Point mutants of a minibinder against a bacterial nuclear transport factor 2 family protein

The target is a bacterial protein of the nuclear transport factor 2 family.

Target sequence: MGIAENKQVVSGFIDALSSGNLKALDAALAEDATWWLPGSLPVSGTHRGKKGIFEGFLAKAGPLFQPGSLAIEVRNTIAEGDCVAVEWIARGKTVKGKPYENYYHIMFEVKNGKVQTVREYVDTLYAKEVLFS

Starting binder sequence: DEDEEEEDEEELRNLFLLLFMILQEMQRLIRNGGNGEEDEEQLEWLEEMLEEVIEEIEEKLEEMQ

Modelled complex:
Amino acid sequence: MGIAENKQVVSGFIDALSSGNLKALDAALAEDATWWLPGSLPVSGTHRGKKGIFEGFLAKAGPLFQPGSLAIEVRNTIAEGDCVAVEWIARGKTVKGKPYENYYHIMFEVKNGKVQTVREYVDTLYAKEVLFS
Amino acid sequence: DEDEEEEDEEELRNLFLLLFMILQEMQRLIRNGGNGEEDEEQLEWLEEMLEEVIEEIEEKLEEMQ
């Protein structure tokens, strides 16, 4: 697949993530996809396969936001080969009523029209203090 | 042993969190008066996923007996 198609796959994935569209997220992920986050958050580390990603990461992080409050502003997208690097700002409101605004740089790998790898670089100190405390 | 019990309890907790997330999304779609095929397809998919998660919870509880 070409770079334009890979960017489209990632763009659709981001739209599904920000809207909470679980069906679309499931459809966009490869069966053996991995999603990694750095640091020492409850969700840090590598989540493997759709089951690992949904149970180990999405289910732990998603409900911390008020439903419908999360918005992702894409700042830049760069692609080469199978890789798509995205810079974004996520804004929302936590279930405790705190405003959330964090800055992300994510490396995606796309294979066979599916998101194969997600490496999510984010301010984990901020996330720990605002989301996981 | 204690390590296996902690892993089993964490797995159960994660399954219940997933169940809650599925129910929350279903409720959102119903409250918004979901119109159109896309919302109906999402609800159908969520219902199938809900059944699968409930089944996994039941299986896990049986394993922990």

All structures and outcomes described here are computational predictions, and none has been tested experimentally.

1. Leu17→Trp alters a residue in the binder's first helix that rests against target Ala59 and Lys60. The mutant is a much poorer predicted binder than the starting design, which remains the incumbent. It cannot be placed reliably on the target, suggesting that there is too little room here for an indole ring.

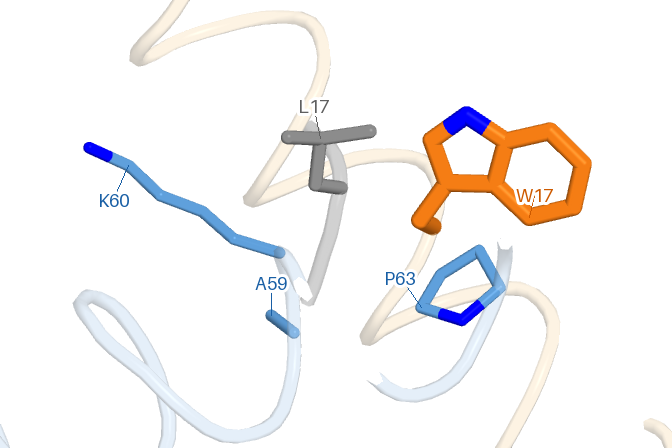
Leu17→Trp beside target Ala59, Lys60 and Pro63, with the old side chain in gray, the new one in orange and target residues in blue. Only one of the repeated predictions is pictured each time, with dashes for its possible hydrogen bonds; some don't hold up in repeat predictions, and the text doesn't count them.

2. Gln24→Asn shortens a first-helix side chain that lies against Pro67 in a target loop. Predicted affinity is lower, and the mutation is dropped. Asn24 makes no consistent contact with the target. The amide is preserved, so the likely problem is that, with one methylene fewer, it falls short of the proline.

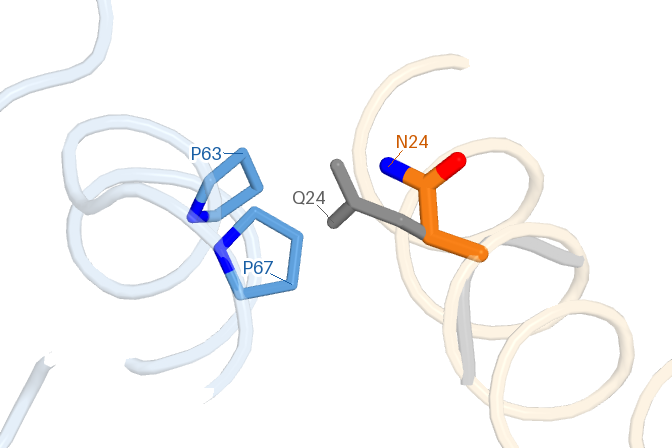
Gln24→Asn, shown with target Pro63 and Pro67.

3. Glu41→Lys reverses the charge of a residue in the binder's second helix that only grazes target Lys23. This mutant ranks lower than the incumbent. Lys41 remains at the fringe of Lys23, while binder Gln42 gains contact with that lysine and binder Leu18 loses target Ala59. Replacing a weak attraction with repulsion between two lysines may account for the decline.

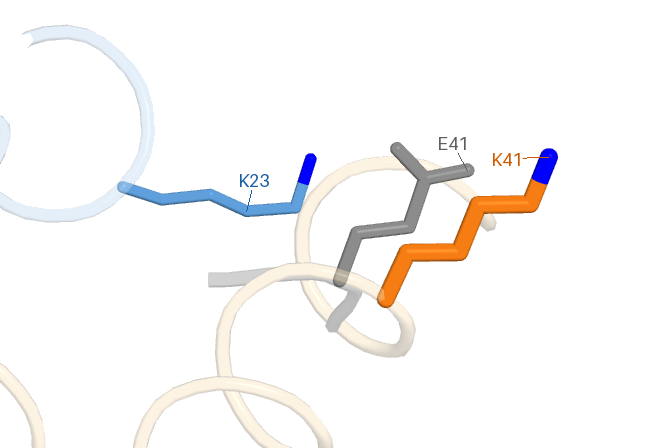
Glu41→Lys, shown with target Lys23.

4. Glu56→Asp shortens a second-helix residue that forms a salt bridge with target Lys51 and sits near the like charge of target Glu55. Predicted affinity is essentially unchanged, and the incumbent stands. Asp56 keeps both the bridge and the acidic neighbor, so a carboxylate of either length appears able to reach the flexible lysine.

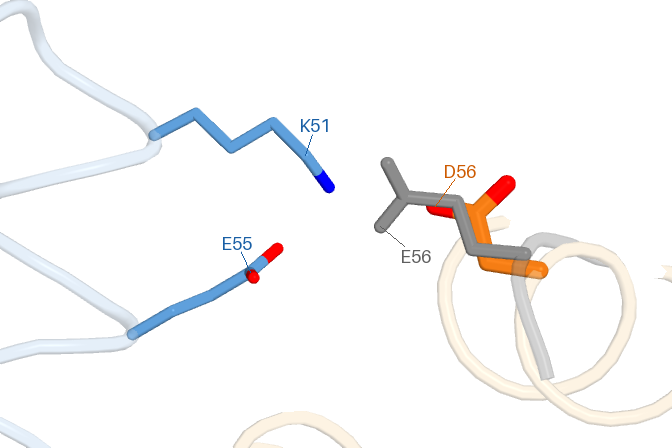
Glu56→Asp, shown with target Lys51 and Glu55.

5. Met21→Leu changes a first-helix residue set among target Leu22, Leu58, Ala59 and Pro63. The mutant is a better predicted binder and becomes the incumbent. Binder Leu21 retains target Leu22, Leu58 and Pro63 and exchanges Ala59 for Gly62. Leucine is compact and has fewer rotatable bonds than methionine, so it may fit this nonpolar patch with less loss of freedom.

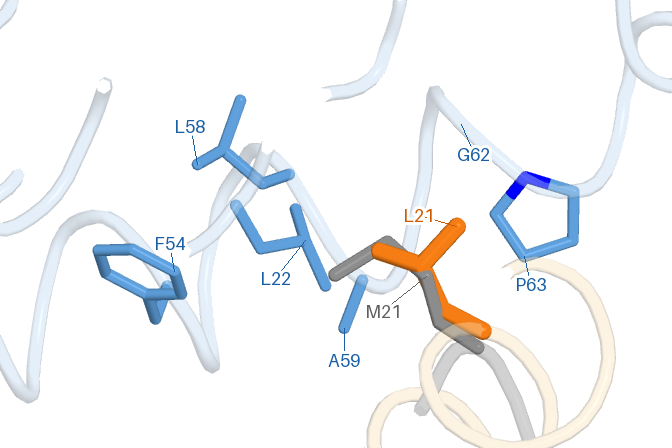
Met21→Leu amid target Leu22, Phe54, Leu58, Ala59, Gly62 and Pro63.

6. Ile22→Leu moves the branch point of a first-helix side chain that just brushes target Leu22. The mutant ranks level with the incumbent and is not retained. The new leucine touches the target as lightly as the isoleucine did, and so marginal a contact probably cannot discriminate between the isomers.

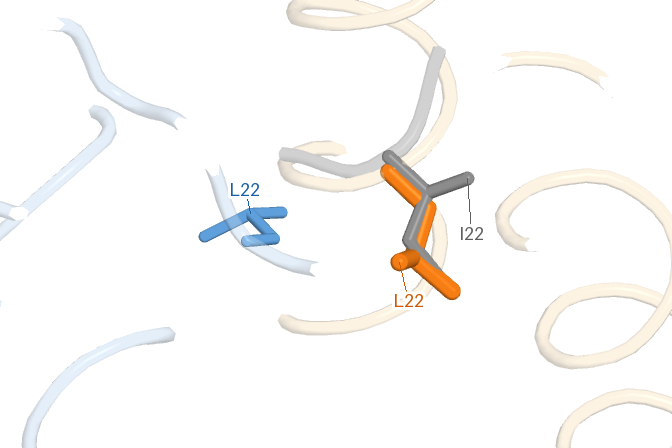
Binder Ile22→Leu, shown with target Leu22.

7. Glu56→Ile substitutes a hydrocarbon for the binder carboxylate that pairs with target Lys51. The mutation is predicted to destabilize the complex severely and is discarded. Ile56 has no lasting contact with the target. Since aspartate was tolerated, the salt bridge appears to be what matters here, outweighing any relief from removing a negative charge near target Glu55.

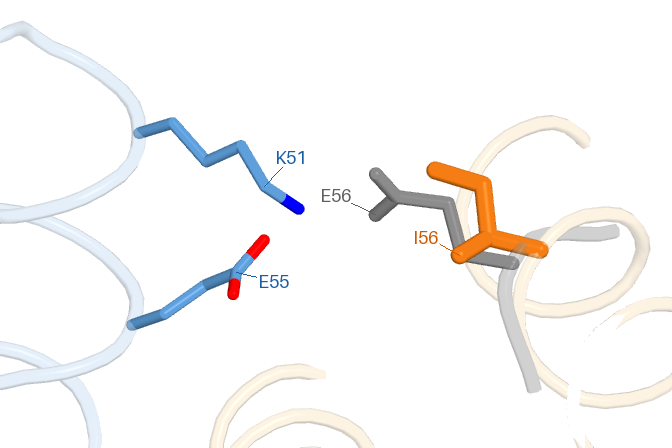
Glu56→Ile, shown with target Lys51 and Glu55.

8. Leu46→Ile alters a second-helix residue that sits against target Leu22. Predicted affinity is lower, so leucine stays. Ile46 no longer engages the target consistently, although binder Gln42 picks up target Lys23. Isoleucine branches nearer the backbone, and its shape probably denies it the contact that leucine's forked tip makes.

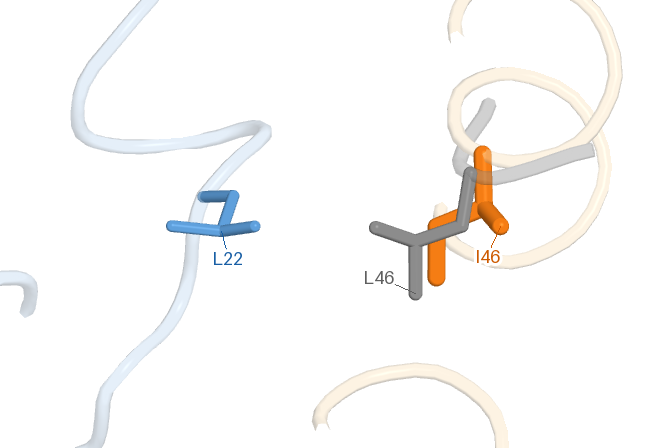
Leu46→Ile, shown with target Leu22.

9. Phe20→His puts a smaller, more polar ring at a first-helix position that leans on target Pro63. The mutation is predicted to be neutral and is not carried forward. His20 lies against the same proline, which suggests that this contact does not depend on a strongly hydrophobic ring.

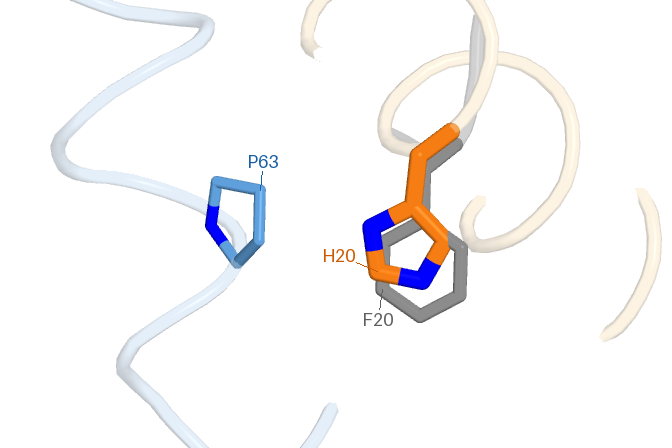
Phe20→His, shown with target Pro63.

10. Leu21→Arg introduces a charge where the binder meets target Leu22, Leu58, Gly62 and Pro63. The mutant ranks far below the incumbent, and no dependable binding arrangement emerges. These target residues offer no counter-charge, so burying a guanidinium group among them would probably cost hydration with little in return.

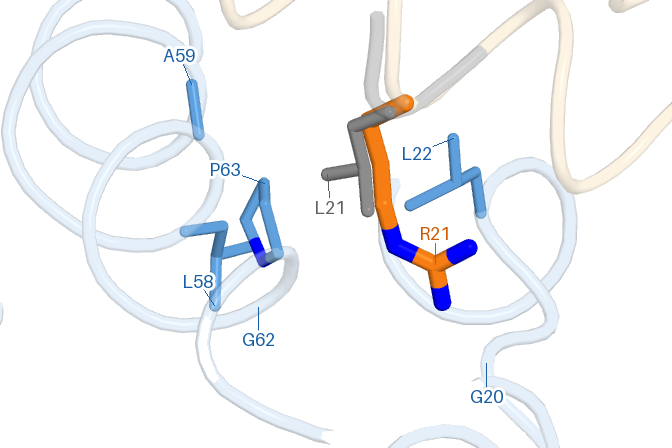
Leu21→Arg amid target Gly20, Leu22, Leu58, Ala59, Gly62 and Pro63.

11. Met49→Arg places a charge at a second-helix position that makes only glancing contact with target Phe54. Predicted affinity stays about the same, and methionine is kept. Arg49 forms no persistent contact with the target. The original contact presumably contributes little, and at this peripheral site the charge may simply remain in solvent.

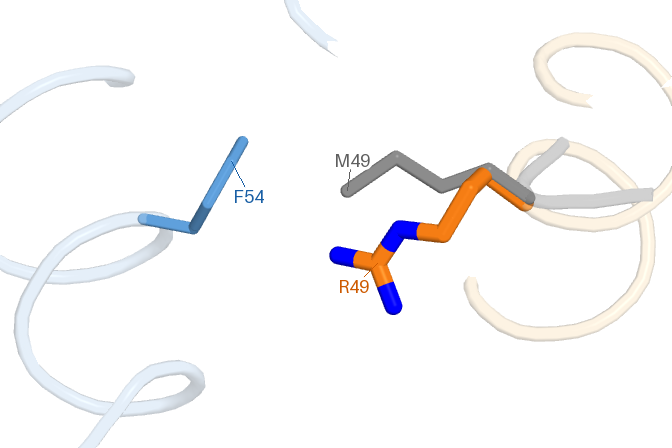
Met49→Arg, shown with target Phe54.

12. Leu21→Lys offers an amine on a slender chain to the patch formed by target Leu22, Leu58, Gly62 and Pro63. The result is a far poorer predicted binder, and it is set aside. As with arginine, the position of the binder on the target becomes uncertain. The shared outcome points to charge on a long side chain as the likely problem, whichever group carries it.

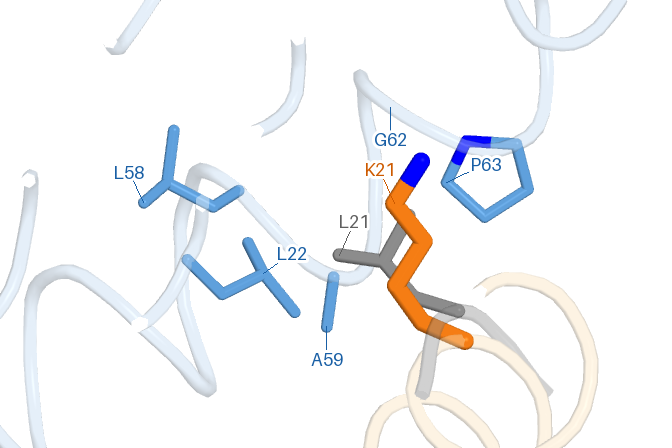
Leu21→Lys amid target Leu22, Leu58, Ala59, Gly62 and Pro63.

13. Leu21→Trp enlarges the binder side chain facing target Leu22, Leu58, Gly62 and Pro63 while leaving it uncharged. The mutant ranks lower, though less drastically than the charged versions, and leucine stays. Trp21 keeps these partners and adds Ala59, but binder Leu18 loses target Phe54 and gains Glu55. The patch seems to accommodate the large ring only by disturbing neighboring packing, so touching more of the target need not help.

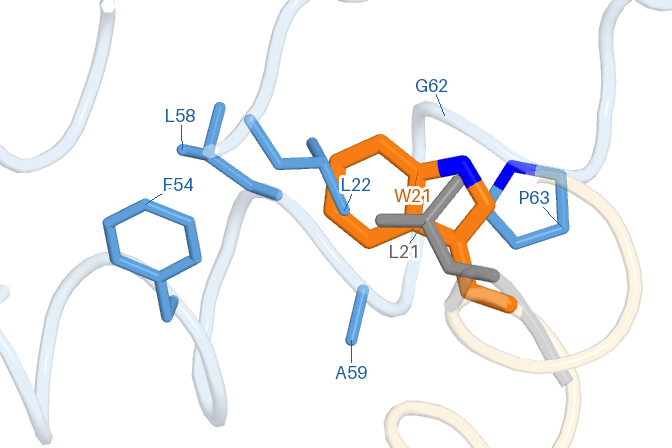
Leu21→Trp amid target Leu22, Phe54, Leu58, Ala59, Gly62 and Pro63.

14. Trp45→Arg replaces a second-helix indole that spans target Leu22, Lys23 and Asp26. Predicted affinity is much lower, and the mutation is dropped. The binder no longer docks in a well-defined way. Arginine could in principle pair with Asp26, but it probably cannot replace the broad ring surface covering Leu22, and it would bring positive charge close to Lys23.

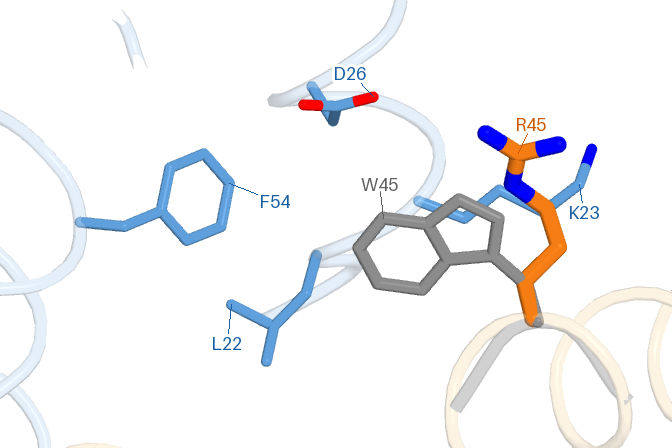
Trp45→Arg, with the mutant overlaid on the earlier design's pose beside target Leu22, Lys23, Asp26 and Phe54.

15. Glu25→Asp shortens a first-helix acid that skims target Ser19 and Gly20. The mutation is predicted to stabilize the complex and joins Met21→Leu in the incumbent. Asp25 lies against target Leu22 and accepts a hydrogen bond from its backbone, probably because the shorter chain holds the carboxylate at a suitable distance. Binder Gln42 also gains target Lys23, and binder Leu18 loses Ala59. Both shifts accompanied Glu41→Lys as well, so the hydrogen bond is the likelier source of the gain.

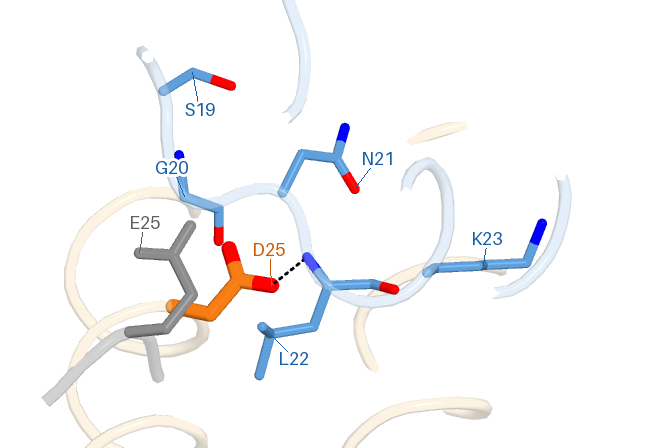
Glu25→Asp, shown with target Ser19, Gly20, Asn21, Leu22 and Lys23.

16. Asn14→Tyr adds an aromatic ring at a first-helix position in light contact with target Glu55, Ala59 and Lys60. The mutant ranks far lower and is not retained. Tyr14 settles against Lys60, but binder Glu10 loses its salt bridge to that lysine. Binder Leu17 trades target Lys60 for Pro63, binder Leu18 gains target Glu55, and binder Leu21 loses target Leu22. The ring appears to win its own contact by displacing more useful ones.

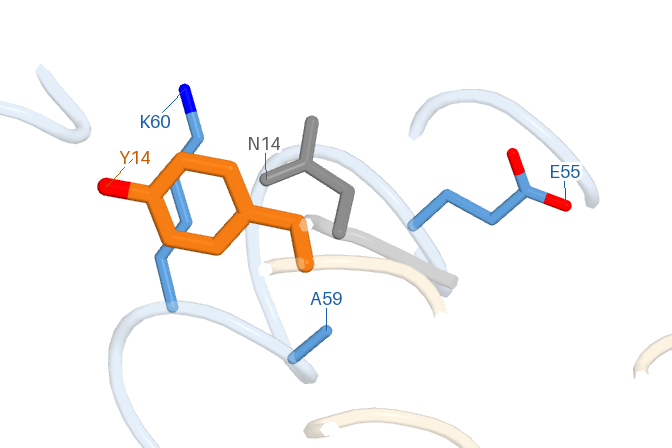
Asn14→Tyr, shown with target Glu55, Ala59 and Lys60.

17. Ile30→Arg changes a first-helix residue that has no regular partner on the target. The mutant and the incumbent rank about equally, so isoleucine stays. Arg30 is likewise out of contact, which probably explains the tolerance. Binder Leu17 shifts from target Lys60 to Pro63 without evident consequence.

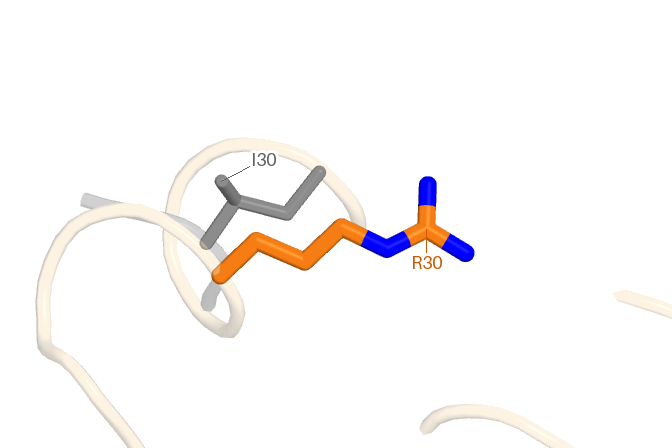
Ile30→Arg, with no target residue near enough to be drawn.

18. Leu17→Gly removes the binder side chain that began against target Ala59 and Lys60. Predicted affinity is higher, and the mutant becomes the incumbent. Gly17 only grazes Ala59 and Pro63, while binder Asn14 now rests on Lys60 and binder Leu21 loses target Leu22. Glycine usually weakens a helix, and the contacts alone do not explain the gain. Together with the tryptophan result, however, it suggests that bulk here keeps the binder helix from seating closely.

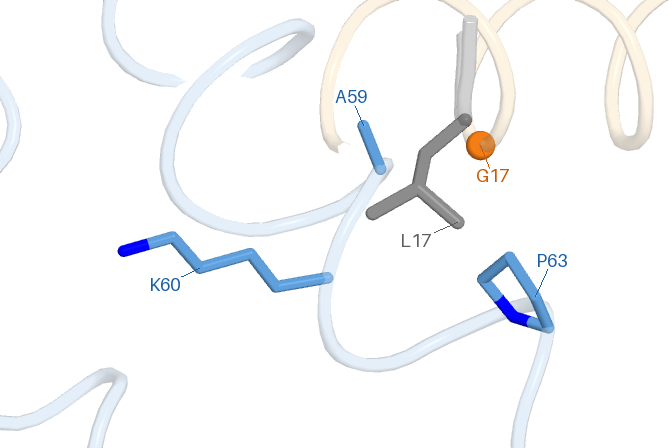
Leu17→Gly, shown with target Ala59, Lys60 and Pro63.

19. Phe20→Val exchanges the binder ring on target Pro63 for a small branched side chain. Predicted affinity shows no appreciable change, and phenylalanine is kept. Val20 still touches Pro63, and binder Leu21 regains target Leu22. With histidine also tolerated, this position seems to require neither a ring nor a particular size.

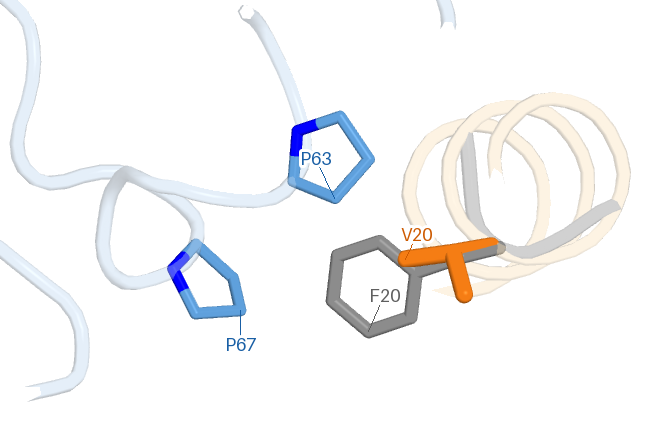
Phe20→Val, shown with target Pro63 and Pro67.

The best design overall is Leu17→Gly/Met21→Leu/Glu25→Asp. It is a far better predicted binder than the starting design, and its interface is modeled with confidence.

Final binder sequence: DEDEEEEDEEELRNLFGLLFLILQDMQRLIRNGGNGEEDEEQLEWLEEMLEEVIEEIEEKLEEMQ

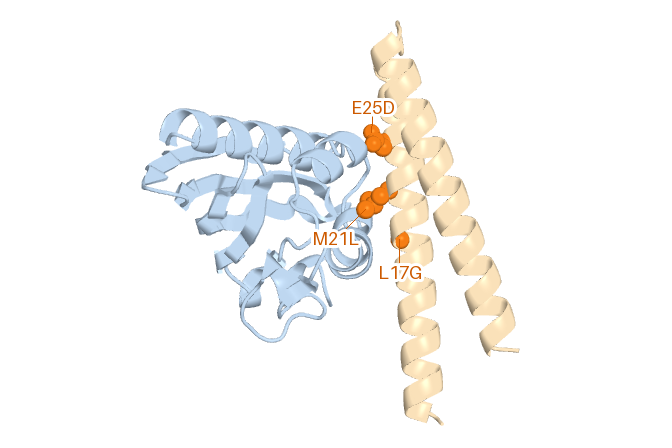
The final complex, with the target in pale blue, the binder in pale orange and the side chains that differ from the start as orange spheres.

The predictions favor a binder that covers the target's nonpolar surface from Leu22 across Phe54 and Leu58 to Pro63 with closely fitted side chains. Binder position 21 does best with leucine, which meets target Leu58, Gly62 and Pro63. Binder Trp45 spreads over target Leu22, Lys23 and Asp26, and binder Leu46 adds to the cover on Leu22. Binder Leu18, though never varied, lies against target Phe54 and Glu55.

Around this core, the predictions favor polar groups of the right reach: aspartate at binder position 25 for the backbone of target Leu22, glutamine at 24 for target Pro67, and either acid at 56 for target Lys51. In the final model, binder Glu10 also pairs with target Lys60, and binder Arg28 donates a hydrogen bond to the backbone of target Ser19, although neither was tested by mutation. Opposite target Ala59 and Lys60, small residues are preferred, with glycine at binder position 17 and asparagine at 14.

The changes to avoid in the binder, on these predictions, are large rings at 14, 17 or 21, positive charge at 21, 41 or 45, shortening at 24, isoleucine at 46 and loss of the acid at 56. Binder positions 20, 22, 30 and 49 tolerate the substitutions tried but gain nothing from them.